A lysine set among oily leucines and methionines is the most distinctive residue of this site on the target, a bacterial membrane-bound metal-dependent hydrolase (DUF457).

Target sequence: MPFTPFHMGPGLLIKSLLHGAFSLMVFGWSQVVMDIQPLLVLLTGSGHLHGFSHTYIGAALLAVFSALSGKYLSELGLFLLGMDPHRNIRISWSVAFLSAAIGTISHVLLDSIMHEDIVPFFPLSADNGLLHIISVSALHEVCLYSGAVGAVIYYTVLGIRKYRELD

Starting minibinder, 85 residues: DEEEEREREEYRQELIRFAKEWANEGSEMSIMLAIINTLIIKKLDFRPDSLLAYKKLLEEVKKYKDDPEKVLTILFIYLMALLDD

Computed backbone of the complex, before any changes:
């Protein structure tokens, strides 16, 4: 269905490598934005499940929307979750656009492997050269392992930083 | 202050109890809940001011305790927010 969490595995790996230059909150919002069209198709019964929003041109356009909305939604989310009670944390525009762009583009990339109705290079090409280059099961494992590796890296760096602060 | 630290530790211990209960259930969903909950606690332990976050997280976990998919979604959102902090 529309909201598969496996897209977040690679996001965690990217976060572990880019840290403050990347926002998981904006990245996660971009996944929701990308799935609006499939959700609308399921609710209305009309249109294509993976239409223009799942082309790289559509993804680039939705990255702009995701960054513009996601910066403020993520900053609000940090406040509402009790992590920024004084509204002092700000996600820079460069971080928001980078995170959203990685989010929407990676979404199309991963979905191109799974879904035959995706035409990622529309209108320039009707081809989907990535379709089933690996099994869906293998794709899920790669995403899961990338998330696990990302978690290990992130918490190792966190621990090293705290050790150095005590030194 | 001393009252805030005691209250924070009470919430933290209650969240640890949920993680232990989920680990003991042993299903794939319960193990994921336990792991993500533990990662959240580990990140919150590095924060000097975590009382409000512990309180809000515990409230959401208790509210949806009978719906493990919702609890997983909530824990995942909290983890994303914490890793962005």
């Amino acid at each position: 269905m529309p909201f598969t969490p496996f897209h977040m595995g690679p996001g965690l790996l990217i976060k572990s490598l880019l840290h403050g230059a990347f926002s998981l909150m904006v990245f996660g919002w971009s996944q929701v934005v990308m799935d609006i069209q499939p959700l609308l198709v399921l609710l209305t019964g009309s249109g294509h499940l993976h239409g223009f929003s799942h082309t790289y041109i559509g993804a680039a356009l939705l990255a702009v929307f995701s960054a513009l909305s996601g910066k403020y939604l993520s900053e609000l989310g940090l406040f509402l979750l009790g992590m920024d009670p004084h509204r002092n944390i700000r996600i820079s525009w460069s971080v928001a656009f980078l995170s959203a762009a990685i989010g929407t583009i990676s979404h199309v990339l991963l979905d191109s492997i799974m879904h035959e109705d995706i035409v990622p290079f529309f209108p320039l090409s009707a081809d989907n050269g990535l379709l089933h280059i690996i099994s869906v099961s293998a794709l899920h494992e790669v995403c899961l392992y990338s998330g696990a590796v990302g978690a290990v890296i992130y918490y190792t760096v966190l621990g090293i930083r705290k050790y150095r602060e005590l030194d | 202050d001393e009252e805030e630290e005691r209250e924070r530790e009470e919430y933290r211990q209650e969240l640890i109890r949920f993680a232990k209960e989920w680990a003991n259930e042993g299903s794939e969903m319960s193990i994921m809940l336990a792991i993500i909950n533990t990662l959240i606690i580990k990140k919150l332990d590095f924060r000097p001011d975590s009382l409000l976050a512990y309180k809000k997280l515990l409230e959401e976990v208790k509210k949806y305790k009978d719906d493990p998919e919702k609890v997983l979604t909530i824990l995942f959102i909290y983890l994303m927010a914490l890793l962005d902090d």

That lysine, target K15, faces the end of binder helix 4. Binder helix 2 lies along target Y154, Y155 and L158, while helix 3 meets the loop around target M83.

Each variant is made from the baseline, the best design so far, and compared with it. All structures and binding effects here are computed, and it would take experiments to confirm them.

Q: Binder D84, on helix 4, forms a salt bridge with target K15 and hydrogen bonds with S23 and the backbone of L24 and M25. What does D84→W do?

A: Predicted binding is greatly reduced, and no reliable pose emerges. Tryptophan probably cannot replace a small carboxylate that both pairs with a charge and accepts hydrogen bonds.

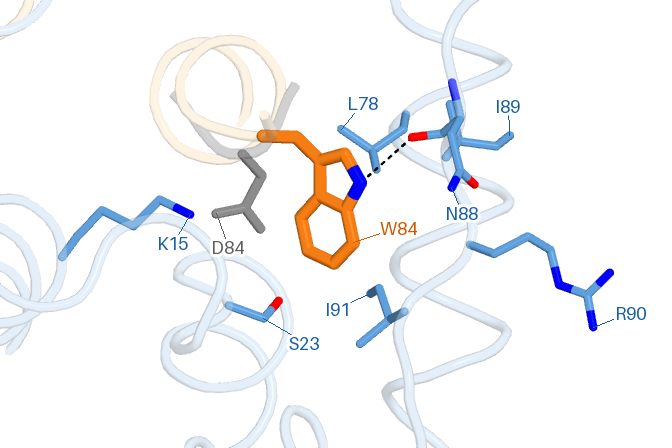
D84→W near target K15 and S23, with the old side chain gray, the new one orange and target residues blue. These views use one predicted model apiece and draw its polar contacts as dashes; the text follows the consensus of the predictions, so the two can differ.

Q: On binder helix 2, F46 rests against target L158 and K162. How does F46→I fare?

A: This variant is expected to be a weaker binder, and its placement is uncertain. Isoleucine is also hydrophobic, but may lack the ring's reach and broad face.

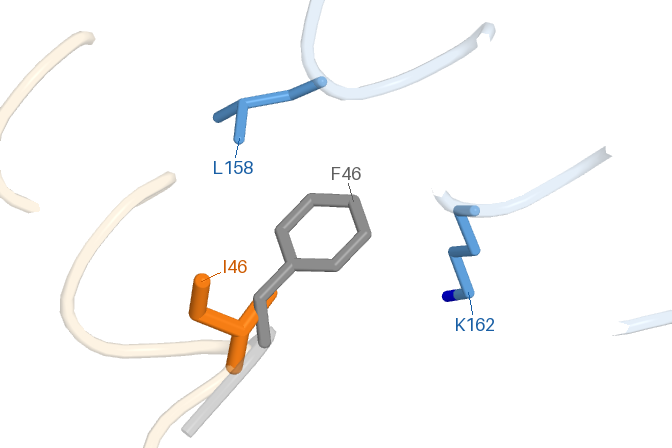
F46→I beside target L158 and K162.

Q: Binder I40, also on helix 2, only grazes target Y155. What follows from I40→E?

A: The predicted effect is strongly negative, with no settled pose. So slight a contact does not explain this; perhaps the charge disturbs the binder's own packing.

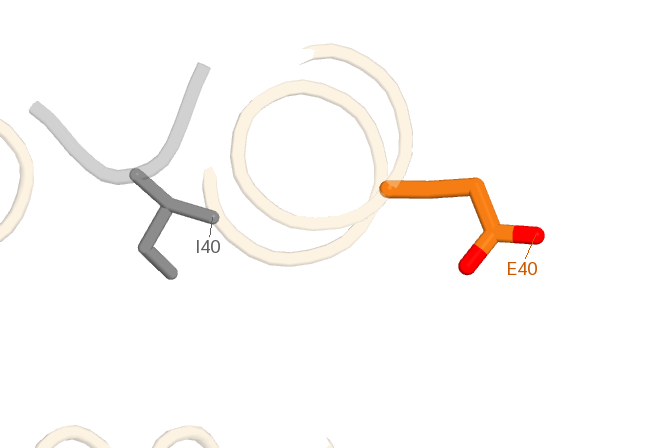
I40→E laid onto the baseline's pose, with no target residue near enough to draw.

Q: In the loop after helix 2, binder R47 touches target M83 and hydrogen-bonds to its backbone. What is the effect of R47→M?

A: Predicted binding is greatly improved, and this becomes the baseline. M47 lies against the target's D84, binder F46 reaches target G159, and new hydrogen bonds form to target L81 and R87, though some packing elsewhere is lost. An uncharged, flexible chain may settle more easily beside this partly oily loop.

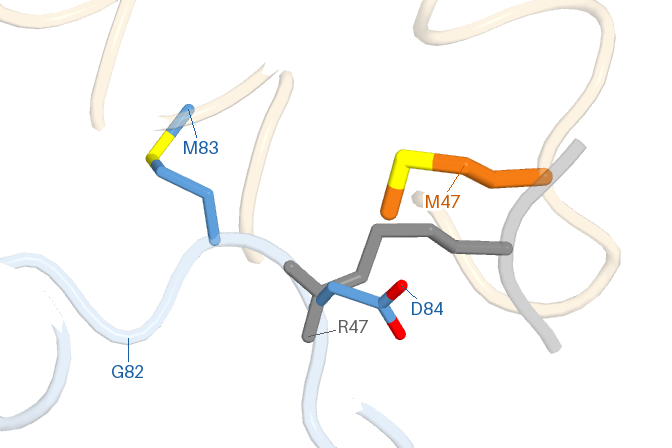
R47→M with target G82, M83 and D84.

Q: The binder's last residue, D85, hydrogen-bonds to target Y154 and, through its backbone, to K15. What happens with D85→A?

A: By the model, the variant is less likely to bind. Alanine only brushes target M83, and the loss of those polar contacts is a plausible cost in this baseline.

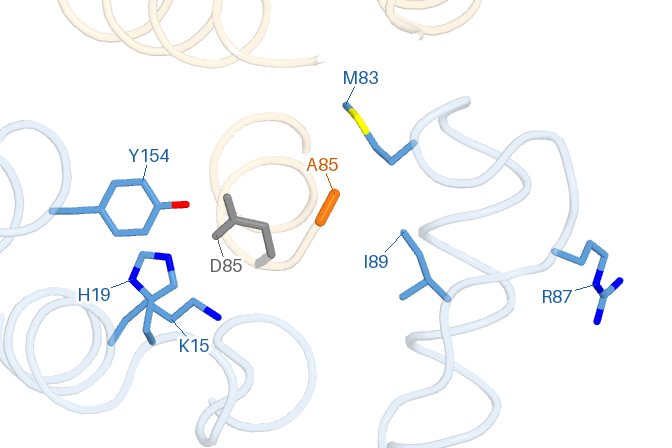
D85→A with target K15, M83 and Y154.

Q: What if the same aspartate, with its bonds to target K15 and Y154, undergoes D85→P?

A: The predicted effect is negative. Proline leans on target R87 and binder M80 gains packing, but this apparently does not repay the lost hydrogen bonds.

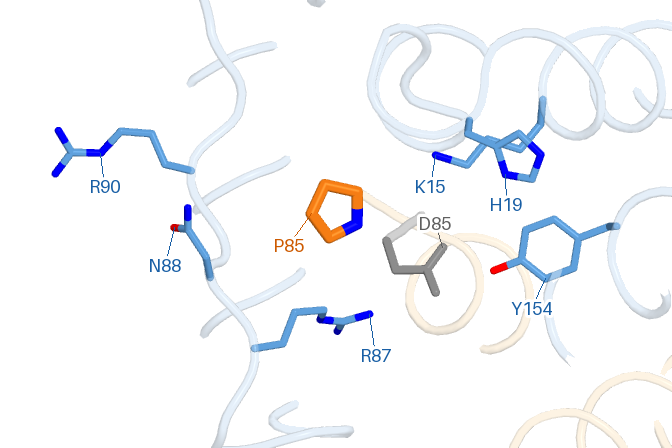
D85→P with target K15, R87 and Y154.

Q: Binder K42, on helix 2, lies against target Y155. How does K42→W compare?

A: Predicted binding is essentially unchanged, so the baseline keeps lysine. Tryptophan meets the same tyrosine, suggesting that a ring offers little beyond lysine's hydrocarbon stem.

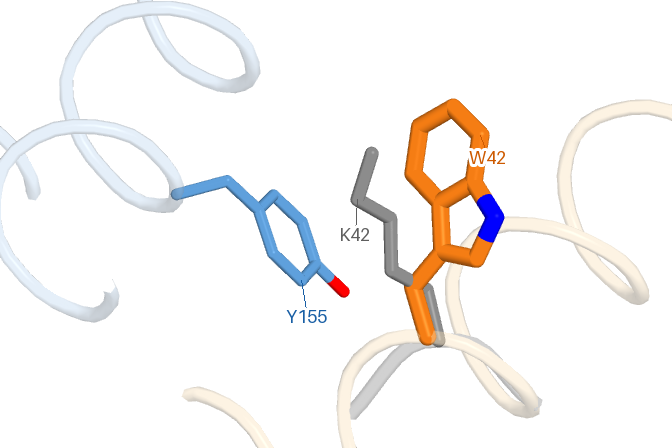
K42→W beside target Y155.

Q: Next along the helix, binder K43 hydrogen-bonds to target Y154 and runs alongside Y155 and L158. What does K43→I bring?

A: A much weaker binder is expected, with no dependable pose. Lysine likely does two jobs, packing with its stem and bonding with its tip, and isoleucine has no polar tip.

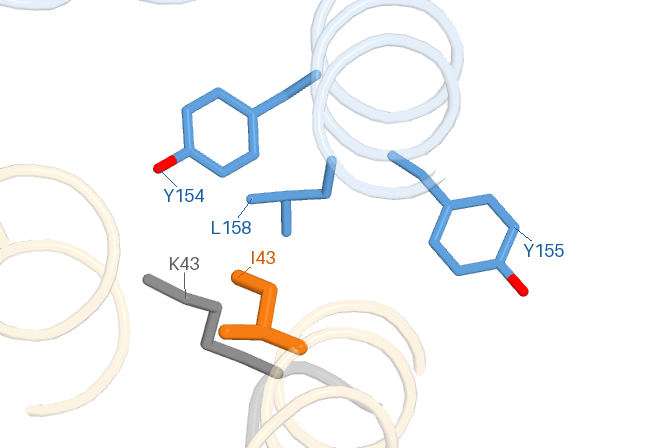
K43→I with target Y154, Y155 and L158.

Q: Binder L39, on helix 2, meets target Y155 through both packing and a backbone hydrogen bond. How does L39→R turn out?

A: Predicted binding is sharply reduced, and the model cannot place the binder with confidence. A long, charged side chain probably fits poorly where leucine covers the aromatic ring.

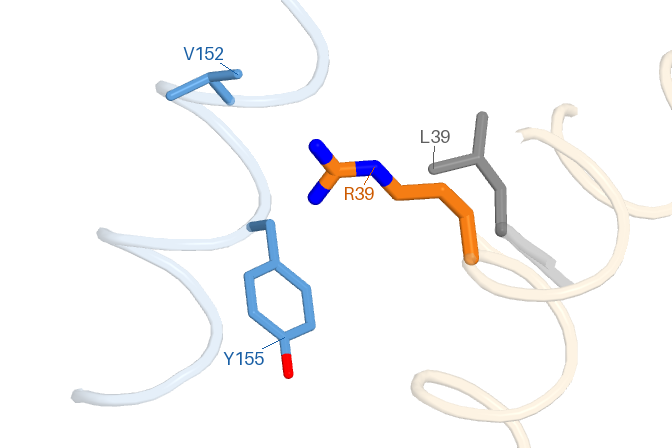
L39→R with target V152 and Y155.

Q: In this baseline, binder F46 covers target L158, G159 and K162, and its backbone bonds to K162. What comes of F46→K?

A: The model rates it far less likely to bind. Lysine finds no lasting partner and the pose shifts, bringing binder E28 near the like charge of target E141. Together with the isoleucine result, this suggests that the patch favors a broad nonpolar ring.

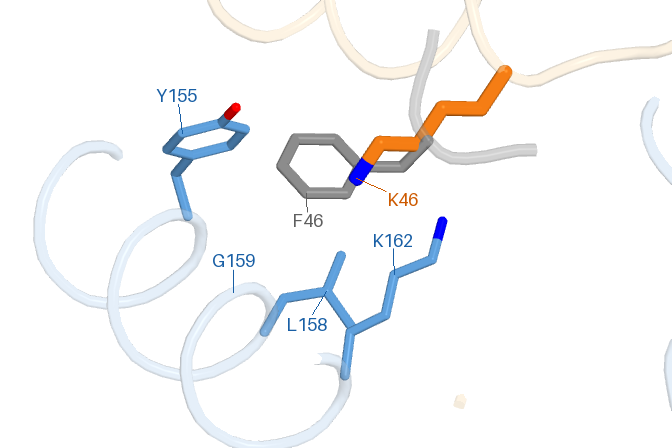
F46→K with target L158, G159 and K162.

Q: Binder L39 contacts target Y155, while F76 on helix 4 contacts target F3 and M8. What do L39→E and F76→Y do together?

A: Their predicted effect is strongly negative. E39 keeps the backbone bond but stops packing against Y155, and Y76 retains only M8. Charge at position 39 is again a suspect, but neither replacement is tested alone.

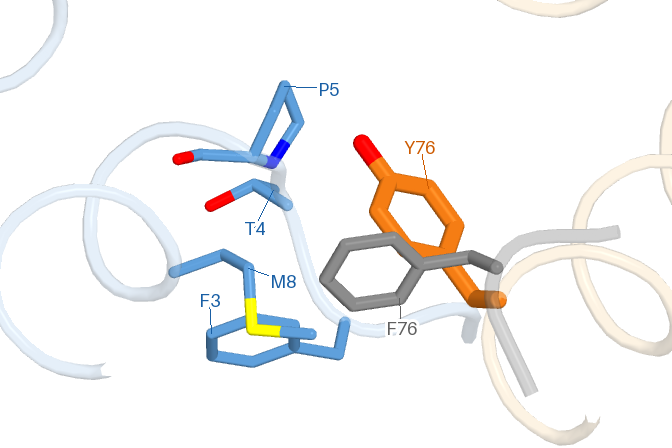
F76→Y with target F3, P5 and M8.

Q: Binder M80, on helix 4, touches target M8. What about M80→L?

A: Predicted binding stays about the same, and the baseline keeps methionine. Leucine contacts target M8 and L24, so either hydrophobic chain seems to suit this oily patch.

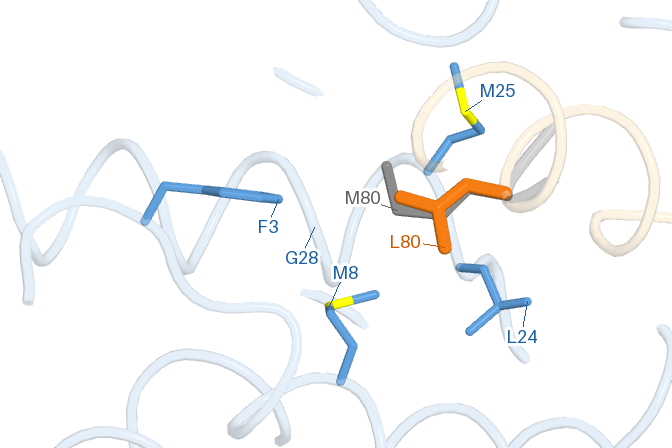
M80→L with target M8, L24 and M25.

Q: On the same helix, binder I77 has only a glancing contact with target L81. What results from I77→R?

A: The variant is expected to be a far weaker binder and has no convincing pose. The contacts say little about why, though arginine may bring a charge into nonpolar surroundings.

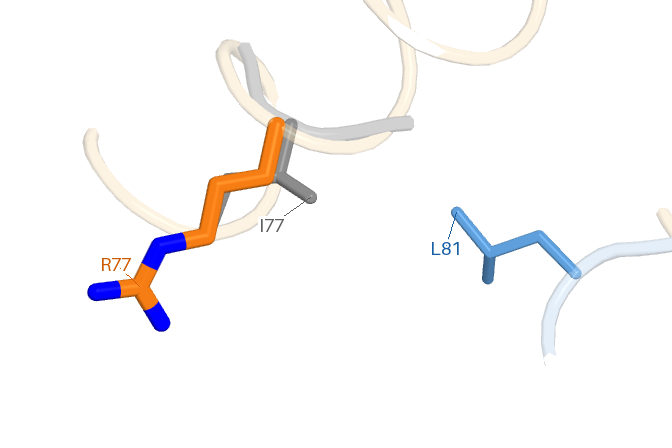
I77→R near target L81.

Q: Binder A81, also on helix 4, hydrogen-bonds through its backbone to target R87. How does A81→W perform?

A: Predicted binding is greatly reduced. Tryptophan reaches target M25, G77 and L81, but the binder loses backbone bonds to target K15, R87 and K162, and binder D49 nears the like-charged target D84. The bulky ring probably pushes the interface out of alignment despite its added contacts.

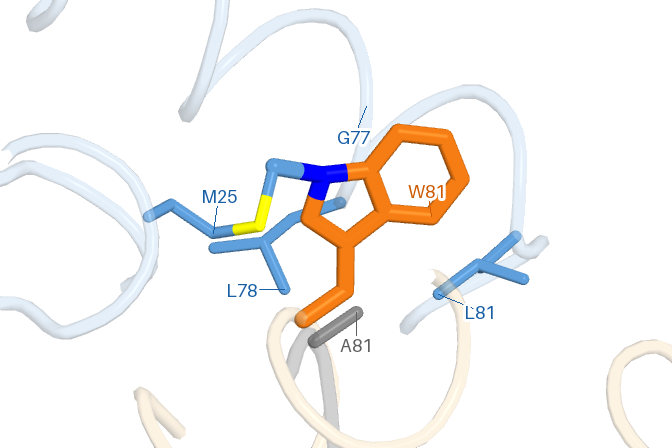
A81→W with target M25, G77 and L81.

Q: Its neighbor, binder L82, sits against target M83. What does L82→A change?

A: The predicted effect is positive, and A82 joins M47 in the baseline. Alanine still touches target M83, now joined by binder L44 and M47, while binder L52 regains target G82. Some hydrogen bonds elsewhere are lost, but the smaller side chain may let the target methionine nestle deeper.

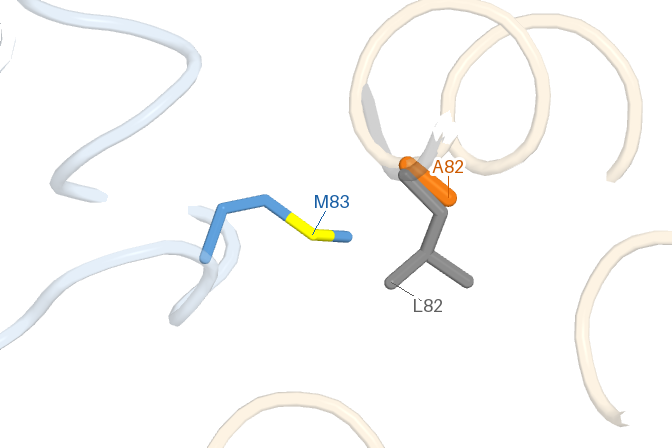
L82→A beside target M83.

Q: Binder F76 now spans target F3, T4, P5 and M8, and binder D85 bonds only to target Y154. What is the result of F76→M with D85→A?

A: The pair is expected to make a stronger binder, and both replacements enter the baseline. M76 contacts target F3 and M8, A85 skims target M83 and I89, and binder A81 gains target M25. Methionine may fit more flexibly, and D85 has fewer contacts to lose than when its removal was unfavorable. Neither replacement can be credited alone.

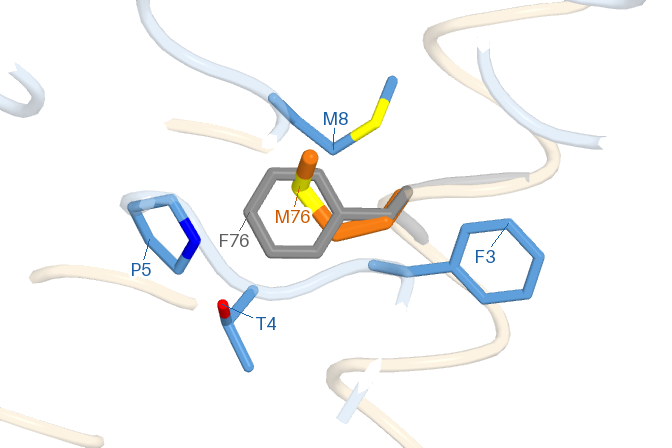
F76→M with target F3, T4, P5 and M8.

Q: Binder K43 still bonds to target Y154, and binder D84 to target K15, S23 and the nearby backbone. Where do K43→E and D84→N lead?

A: By the model, this variant is much less likely to bind, and its pose is unresolved. Glutamate reverses the charge at one position, and asparagine cannot form a salt bridge at the other. Either or both could be responsible.

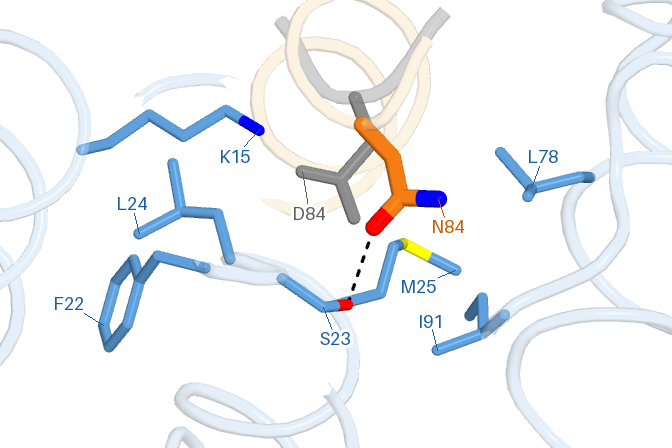
D84→N with target K15, S23, L24 and M25.

The best design overall carries R47→M, F76→M, L82→A and D85→A, and its predicted binding is greatly improved over the start, with a confidently modelled interface.

Final sequence: DEEEEREREEYRQELIRFAKEWANEGSEMSIMLAIINTLIIKKLDFMPDSLLAYKKLLEEVKKYKDDPEKVLTILMIYLMAALDA

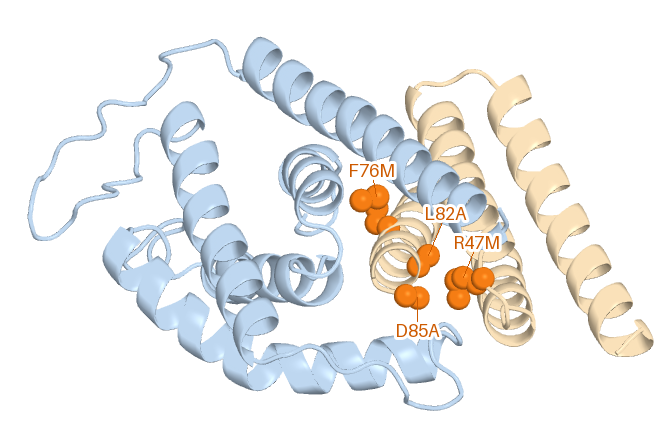
The final complex, with the target pale blue, the binder pale orange and side chains that differ from the start as orange spheres.

Against this target, the predictions favor hydrophobic packing held by a few precise polar contacts. Binder position 84 is best as aspartate, facing target K15, S23 and the backbone of L24 and M25. Along the target helix bearing Y154, Y155 and L158, they favor leucine at binder position 39, lysine at 43 and phenylalanine at 46. Around target M83, methionine at 47 and alanine at 82 do best. Positions 42 and 80 tolerate the hydrophobic alternatives tried, while methionine at 76 and alanine at 85 are supported only as a pair.

The predictions disfavor a bulky ring at 81 and charge at 39 or 46. They also warn against charge at 40 and 77, even though those isoleucines hardly meet the target in the baselines where they are replaced.